Client: The target is a DUF493 domain-containing protein from a Bacteroidota bacterium, possibly just one domain of it: MTKNNGSNGKSNLFKKQGPSQPVDMQGQNLKFPVTFNLKAVMTGTRFDDDNKQDIVSVFMKLDIAYTYLDKKISKNGTYTSFTYKVTLGSKNQMYKMYEELRTIENLKFAL

The starting design is a 63-residue minibinder: MEEIVRRLLRLLRRAERTFEKDEKEFERAMEALLSELRRVRARMSFEEFMSVLFFLRYDSQNQ

Predicted structure:
């Protein structure tokens, strides 16, 4: 957190949440659409098609363009990581994607 | 690039390196990563947090 709020602290938290956009490394508004590889790490021993359907249902619900790329299985099979190339059209779509992914029971995390 | 992002990247890469090789080390890295993400989320706005997540993924894209 380096918005230059450090010294002014908490007084800035309450009202200056304005509708700013996420920013890139140069501090400029992040330009949409953005495309990246999302990795979703799942637990359990359900069939891959069931786990993939849970993930894909989020993309379909939110109209997120996606392409399945890859699967990796942890050493002992406890975790499976699915990789999807996703294209997000807005910060709201990005926010909602992560919110919906958090509702998936067997998902440990997605980044 | 801030210290927060560097710390998160270190944990993320440790989790990636151990995933197929050592589940106990993966679990340790994953738990540390999730704990740090929770701490970071609590200390910044959602827009700032999304920028952090984007930067983590941007590094992955440029492989």
């Amino acid at each position: 957190m380096t918005k230059n709020n450090g010294s002014n602290g908490k007084s800035n938290l309450f009202k200056k949440q304005g509708p700013s956009q996420p920013v890139d490394m140069q501090g400029q508004n992040l330009k949409f659409p953005v495309t990246f590889n999302l990795k979703a790490v799942m637990t359990g021993t359900r069939f891959d098609d069931d786990n993939k359907q849970d993930i894909v249902s989020v993309f379909m619900k939110l109209d997120i363009a996606y392409t399945y790329l890859d699967k990796k299985i942890s050493k002992n099979g406890t975790y499976t990581s699915f990789t999807y190339k996703v294209t997000l059209g807005s910060k709201n779509q990005m926010y909602k994607m992560y919110e919906e992914l958090r509702t998936i029971e067997n998902l440990k995390f997605a980044l | 690039m801030e210290e927060i992002v560097r710390r998160l990247l270190r944990l993320l890469r440790r989790a990636e390196r151990t995933f197929e090789k050592d589940e106990k080390e993966f679990e340790r890295a994953m738990e540390a990563l999730l704990s740090e993400l929770r701490r970071v989320r609590a200390r910044m706005s959602f827009e700032e947090f999304m920028s952090v997540l984007f930067f983590l993924r941007y590094d992955s894209q440029n492989q």

Where do they meet?

Consultant: The binder's first two helices lie against the target's strand and loop from Lys72 to Ser81, and helix 2 also reaches target Lys108, Phe109 and Leu111. Helix 3 covers a largely nonpolar patch that includes target Leu30, Val34, Phe36, Met94 and Tyr98. Every structure here, like every gain, loss or tie, is a computed estimate and not a measurement. Each step is compared with the parent, the best design so far, which stays in place unless a variant improves on it.

Client: The first step makes Met44Asn and Arg57Ile in the binder. What happens?

Consultant: Met44, in a loop, has no stable partner, while Arg57 on helix 3 lies against target Phe36 and Leu111. Predicted affinity is about the same. Ile57 keeps both neighbors, and Asn44 finds none.

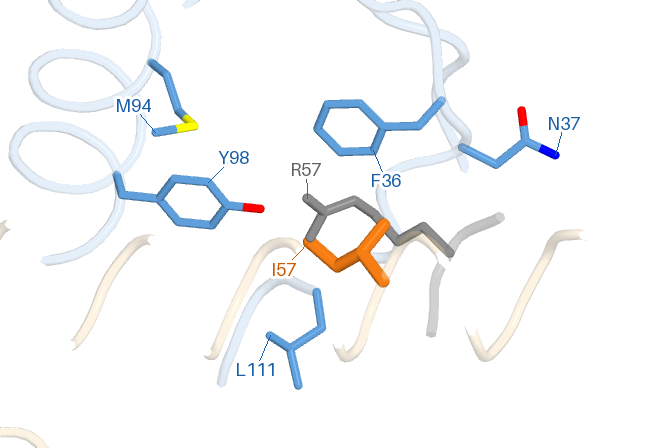
Arg57Ile near target Phe36 and Leu111, with the old side chain gray, the new one orange and target residues blue. Each close-up shows one of several predicted models, with close polar atoms joined by dashes; the text goes by what most predictions agree on, which may be fewer bonds.

Client: And Arg57Ile alone?

Consultant: With only that arginine beside target Phe36 and Leu111 replaced, the design is expected to be a stronger binder and becomes the parent. Ile57 meets target Phe36 and Tyr98, and binder Glu16 gains a salt bridge to target Lys39. A compact hydrocarbon probably suits this greasy patch better than a charge. Met44Asn apparently cancelled the gain before, though its contacts don't show how.

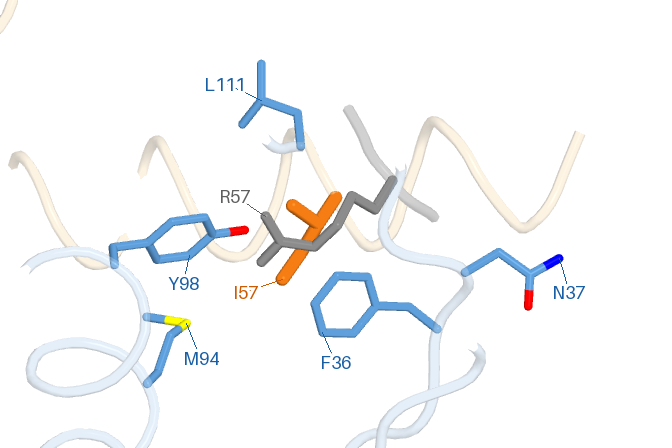
Arg57Ile among target Phe36, Tyr98 and Leu111.

Client: What about Arg41Asn with Ile57Trp?

Consultant: Arg41 on helix 2 sits near a like charge, target Arg102, and Ile57 touches target Phe36 and Tyr98. Predicted affinity is lower. Asn41 has no lasting contact, and Trp57 trades target Tyr98 for Leu111. The large ring may fit poorly, but either mutation could be responsible.

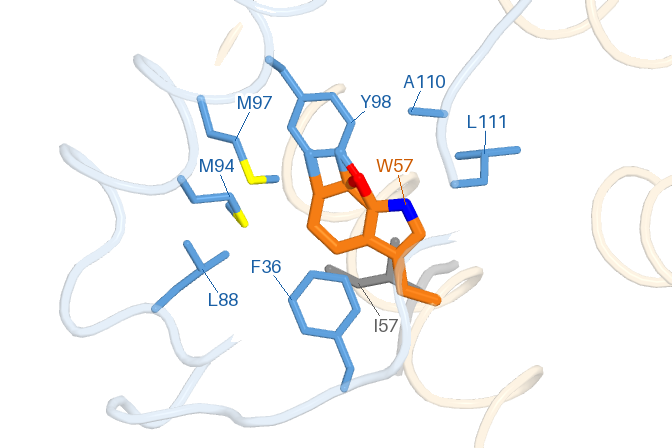
Ile57Trp with target Phe36, Tyr98 and Leu111.

Client: How do Glu2Lys, Leu33Arg and Ala42Gln fare?

Consultant: Glu2 grazes target Lys15 and Met25, Leu33 on helix 2 rests on target Phe109, and Ala42 has no regular partner. This variant is expected to be a weaker binder. Arg33 only brushes target Leu111, and the other two make no stable contact. Swapping a nonpolar contact for a charge is a plausible cause, though it isn't isolated.

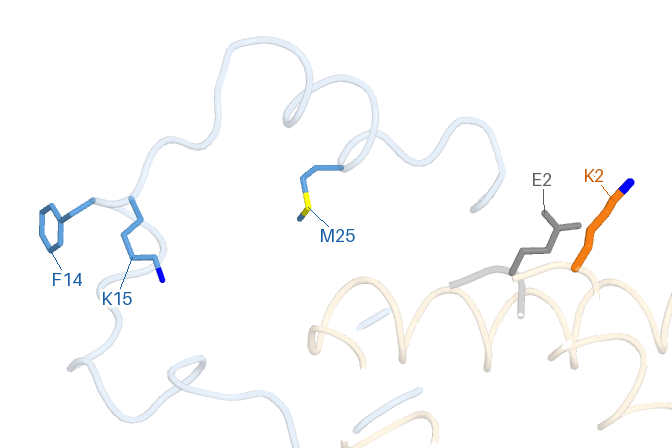
Glu2Lys near target Phe14, Lys15 and Met25.

Client: Suppose we take Ile57Asp and Asp59Asn.

Consultant: Ile57 sits against target Phe36 and Tyr98, while Asp59 holds on to nothing. The pair gives lower predicted affinity. Asp57 retains only target Phe36, and Asn59 stays free. A carboxylate probably pays heavily for shedding water beside these rings.

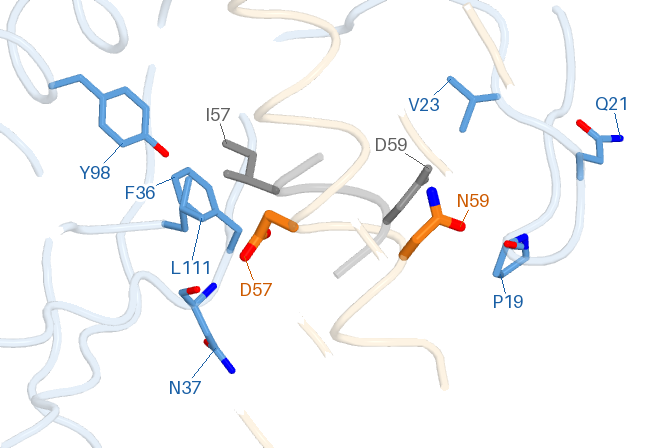
Ile57Asp and Asp59Asn, with target Phe36, Asn37, Tyr98 and Leu111.

Client: What do Phe54Tyr and Leu56Gln do?

Consultant: Both are on helix 3. Phe54 nestles among target Pro22, Leu30, Phe32, Val34 and Met94, and Leu56 touches target Leu111. A weaker binder is expected. Tyr54 keeps only target Leu30, and Gln56 loses its partner. Each adds polarity to a nonpolar contact, so both may contribute.

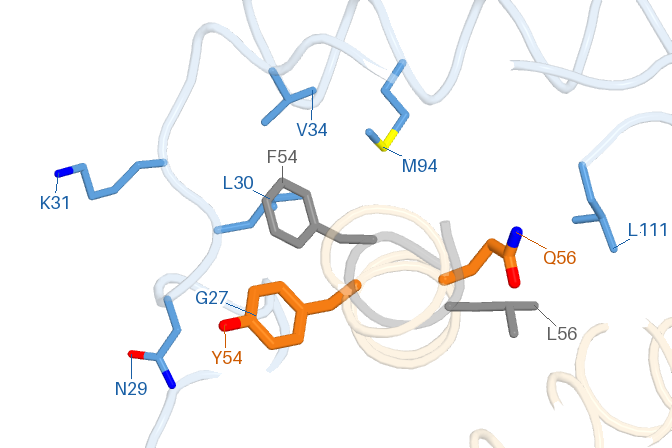
Phe54Tyr and Leu56Gln near target Leu30, Val34, Met94 and Leu111.

Client: And Met1Tyr, Glu2Ser and Ser51Gln together?

Consultant: Met1 has no stable contact, Glu2 skims target Lys15 and Met25, and Ser51 on helix 3 just reaches target Leu30. Predicted affinity comes out lower. The binder settles differently, but Gln51 still grazes target Leu30 and the other two are free, so the contacts offer little explanation.

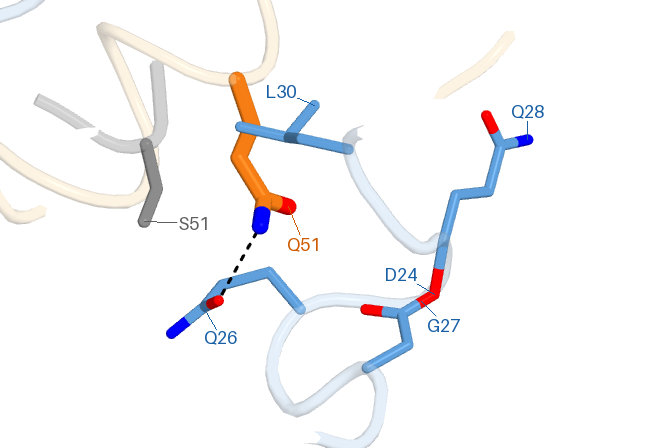
Ser51Gln near target Asp24, Gln26 and Leu30.

Client: What about Phe19Ala with Phe26Val?

Consultant: Phe19 on helix 1 lies among target Lys72, Ile73, Ser74, Tyr79, Thr80 and Ser81, with a backbone hydrogen bond to target Lys75. Phe26 on helix 2 meets target Val41 and Tyr79. Predicted affinity is far lower, and the variant cannot be placed reliably on the target. Removing both rings probably takes away much of this end's packing, though their shares can't be separated.

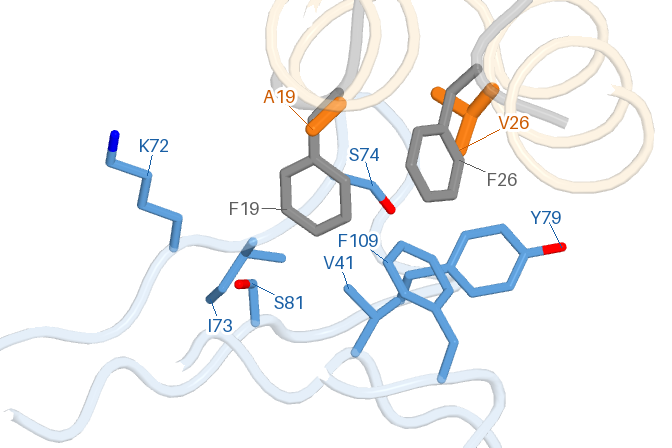
Phe19Ala and Phe26Val, laid onto the parent's pose, near target Val41, Lys72 and Tyr79.

Client: How about Glu2Gly, Glu23Phe and Met44Gln?

Consultant: Glu2 has only its faint touch on target Lys15 and Met25, and Met44 has no fixed partner. Glu23 on helix 2 hydrogen-bonds to target Ser74 and Thr78 and to the backbone from Asn76 to Thr78. The result is expected to be a much weaker binder. Phe23 leans on target Asn76, Thr78 and Tyr79, but its ring cannot replace those bonds. That is the likeliest cause, since Gly2 and Gln44 are away from the action.

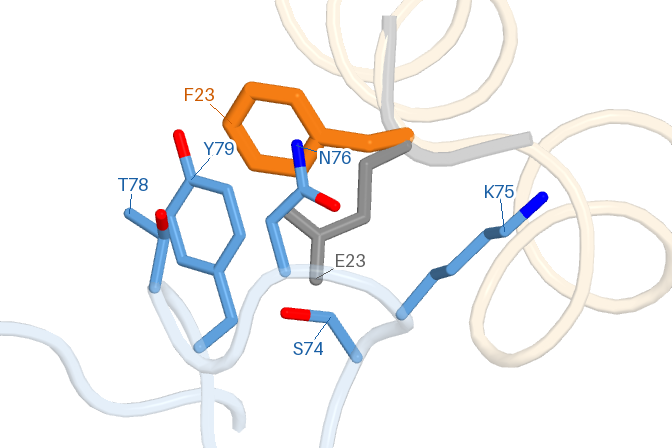
Glu23Phe beside target Ser74, Asn76, Thr78 and Tyr79, with the old binder laid onto the new pose.

Client: What follows from Glu20Asp, Leu34Val and Phe46Glu?

Consultant: Glu20 on helix 1 touches target Lys72, Leu34 on helix 2 touches target Phe109, and Phe46 on helix 3 touches target Tyr95. Predicted affinity hardly moves. Val34 and Glu46 keep those partners, while Asp20 brushes target Ile73 to Lys75. These positions seem tolerant, unless opposing effects cancel.

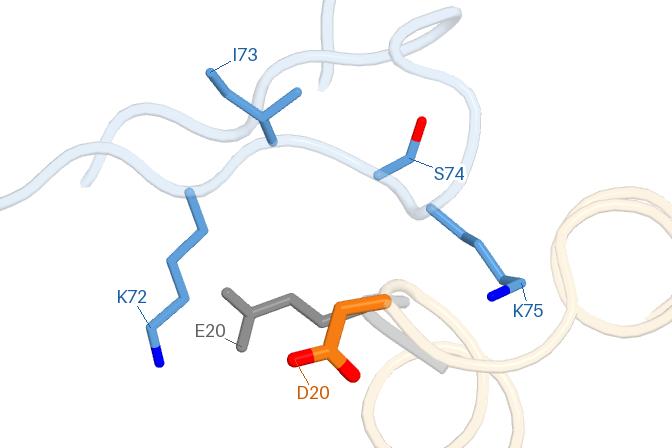
Glu20Asp beside target Lys72, Ile73, Ser74 and Lys75.

Client: And Glu2Gln with Glu27Asn?

Consultant: Glu2 lightly touches target Lys15 and Met25, and Glu27 on helix 2 lies against target Tyr79 and hydrogen-bonds to it. The variant is expected to bind about as well as the parent. Gln2 grazes target Gln26, and Asn27 preserves both interactions with the tyrosine, suggesting that a neutral polar group can do that job.

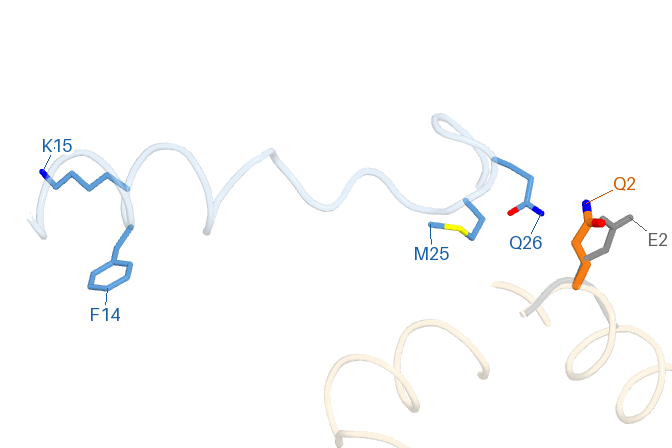
Glu2Gln near target Lys15, Met25 and Gln26.

Client: What does Met30Leu do?

Consultant: Met30 on helix 2 reaches target Tyr79, Lys108 and Phe109. Predicted affinity is essentially unchanged. Binder Leu30 lets go of the tyrosine but keeps the other two, which is apparently enough for a side chain of similar size and character.

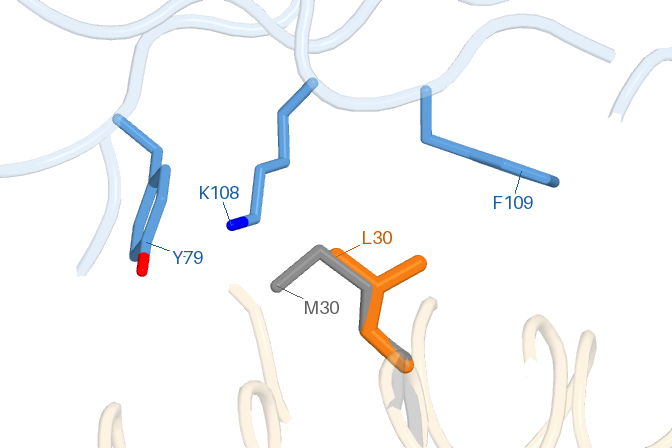
Met30Leu with target Tyr79, Lys108 and Phe109.

Client: And Arg41Leu?

Consultant: Arg41 is the residue close to the like charge of target Arg102. The mutant is expected to be a weaker binder. Leu41 finds no stable partner, and as the binder moves, its Glu16 loses the salt bridge to target Lys39. Both replacements of Arg41 accompany a predicted loss, so removing an apparent repulsion is no guarantee. Its direct contacts don't explain why.

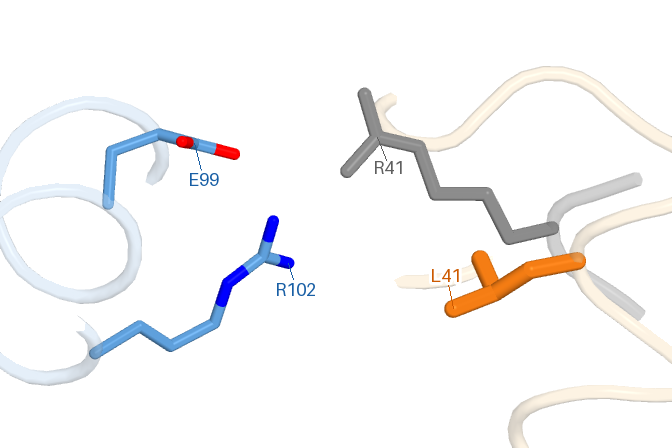
Arg41Leu near target Glu99 and Arg102.

Client: What happens with Phe55Ile?

Consultant: Phe55 on helix 3 lies along target Val23, Asp24, Met25 and Leu30. There is no real change in predicted affinity. Ile55 touches target Met25 and Gln26, so the ring seems dispensable against this loop.

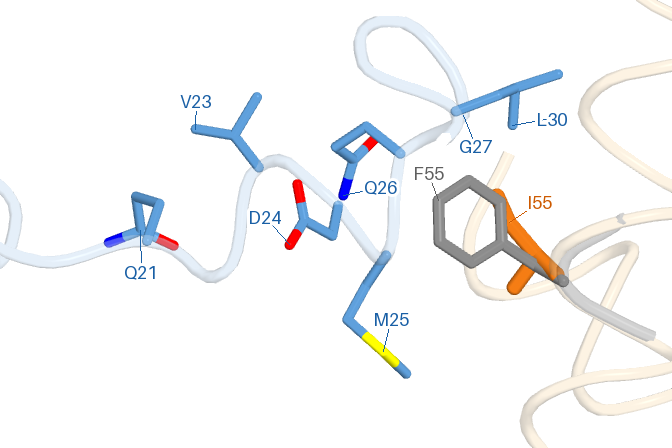
Phe55Ile beside target Val23, Met25, Gln26 and Leu30.

Client: And Phe46Ile with Phe55Gln?

Consultant: Phe46 rests on target Tyr95, and Phe55 lies along that same loop. Predicted affinity is higher, making this the new parent. Ile46 still meets target Tyr95, while Gln55 has no lasting contact and the binder repositions. Losing bulk may let helix 3 settle better, but the contacts don't establish that, and neither mutation can take the credit alone.

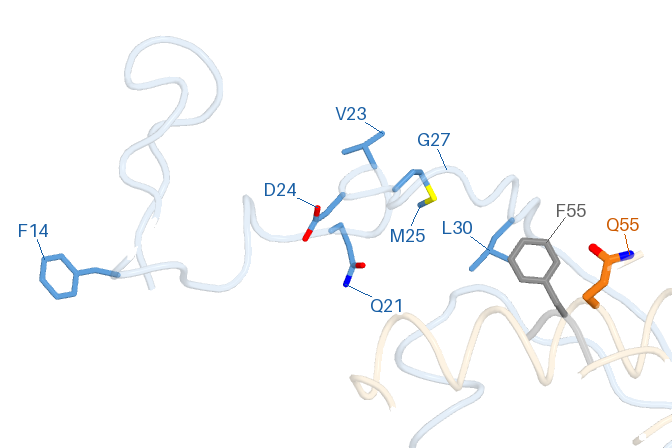
Phe55Gln near target Val23, Asp24, Met25 and Leu30.

Client: How do Phe26Tyr, Met30Leu and Phe54Leu fare?

Consultant: Phe26 touches target Tyr79, Met30 touches target Tyr79, Lys108 and Phe109, and Phe54 sits among target Leu30, Phe32, Val34 and Met94. This is expected to be a stronger binder, so all three carry forward. Tyr26 keeps its partner, binder Leu30 keeps target Lys108 and Phe109, and Leu54 trades target Met94 for Pro22. Binder Leu12, Leu53 and Ile57 now all reach target Leu111, which may explain the gain. Met30Leu alone is neutral on an earlier parent, hinting at the other two or the combination.

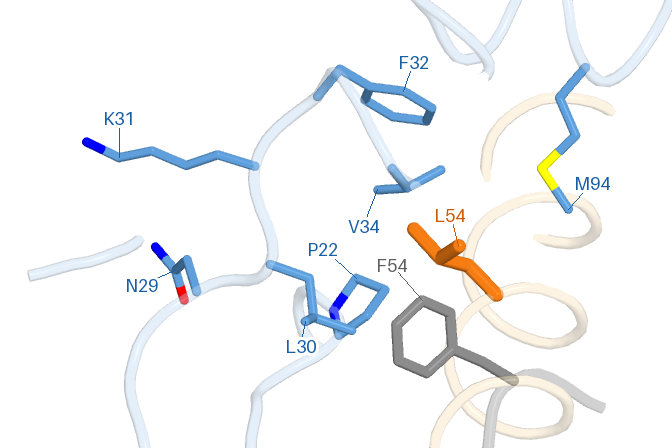
Phe54Leu among target Pro22, Leu30, Phe32 and Val34.

Client: What about Leu30Glu in the binder?

Consultant: That leucine lies against target Lys108 and Phe109. Predicted affinity drops. Glu30 keeps both neighbors and even forms a salt bridge with the lysine, but binder Glu47 loses its bridge to target Lys91, and binder Leu53 leaves target Tyr98 and Leu111. The new ion pair probably doesn't repay the cost of putting a charge beside a phenyl ring.

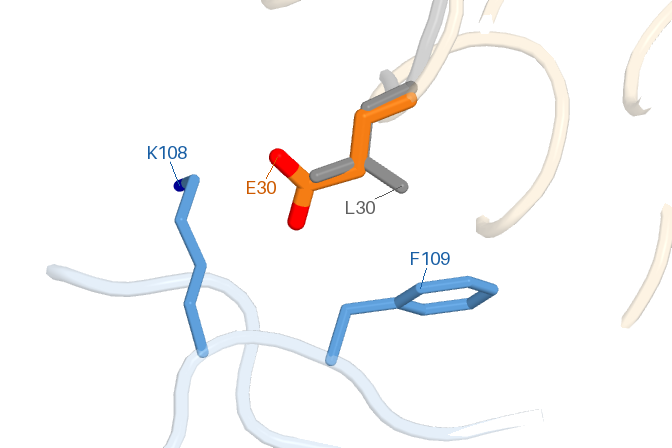
Leu30Glu with target Lys108 and Phe109, the old binder laid onto the new pose.

Client: And Met1Tyr with Phe19Thr?

Consultant: In this parent, Met1 touches target Pro19. Binder Phe19 still occupies its site between target Lys72 and Ser81. A far weaker binder is expected. Tyr1 has no stable contact, and Thr19 keeps only target Ser74 and the backbone bond to target Lys75. Both variants that shrink position 19 suffer large predicted losses, which points to the ring, though neither changes it alone.

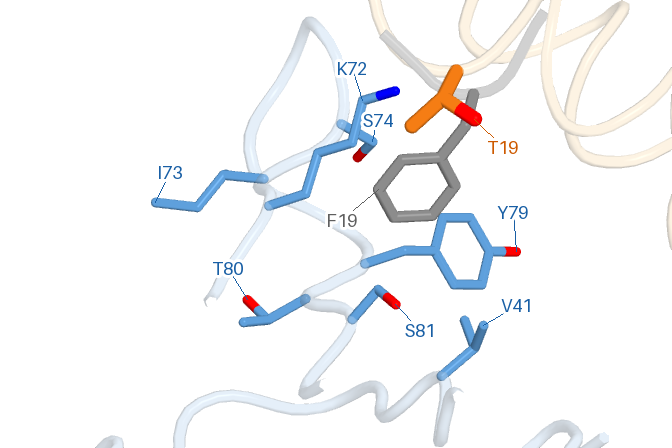
Phe19Thr among target Lys72, Ser74, Tyr79 and Ser81.

Client: What does Ile57Leu do?

Consultant: Ile57 now rests on target Phe36 and Leu111. Predicted affinity stays level. Leu57 keeps both contacts, consistent with a site that suits a medium aliphatic side chain of either shape.

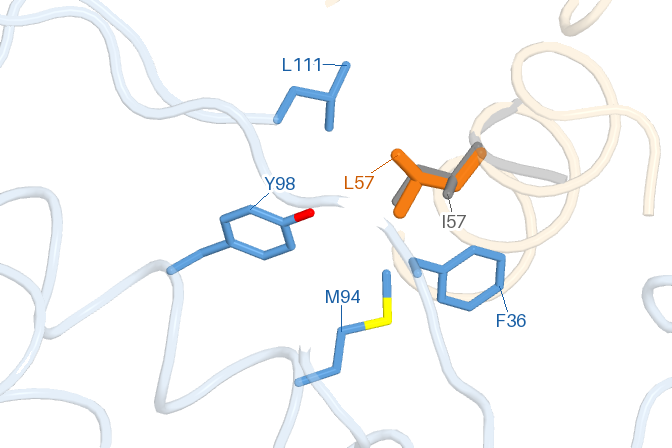
Ile57Leu with target Phe36, Tyr98 and Leu111.

Client: Which design is best overall?

Consultant: The one carrying Phe26Tyr, Met30Leu, Phe46Ile, Phe54Leu, Phe55Gln and Arg57Ile. Its predicted affinity is far higher than the starting design's, and its interface is modelled with confidence. Its sequence is: MEEIVRRLLRLLRRAERTFEKDEKEYERALEALLSELRRVRARMSIEEFMSVLLQLIYDSQNQ

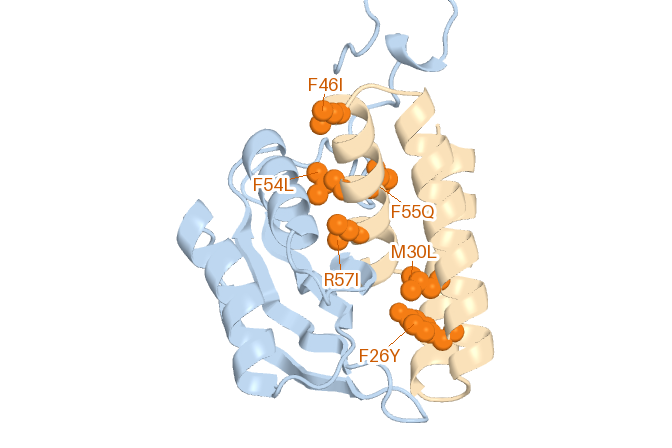
The final complex, with the target pale blue, the binder pale orange and side chains that differ from the start as orange spheres.

Client: So what does this target want from a binder?

Consultant: Against the target's stretch from Lys72 to Ser81, the predictions favor an aromatic ring at binder position 19 and a hydrogen-bonding glutamate at 23. The largest predicted losses involve those positions, always alongside other mutations. Beside target Tyr79, they are consistent with a ring at 26 and a polar group at 27.

Elsewhere they favor moderate nonpolar side chains: leucine or methionine at binder position 30 and leucine at 33 against target Phe109, leucine at 54 by target Leu30 and Val34, leucine at 56 on target Leu111, and isoleucine or leucine at 57 on target Phe36. Positions 46 and 55 need no ring, and in the final model binder Gln55 hydrogen-bonds to the backbone of target Val23.

They argue against shrinking binder Phe19, stripping the hydrogen bonds from Glu23, replacing Arg41, and putting a charge at 30 or 57, even where a salt bridge is on offer. More tentatively, they also disfavor a charge at 33, added polarity at 54 and 56, and a bulky ring at 57.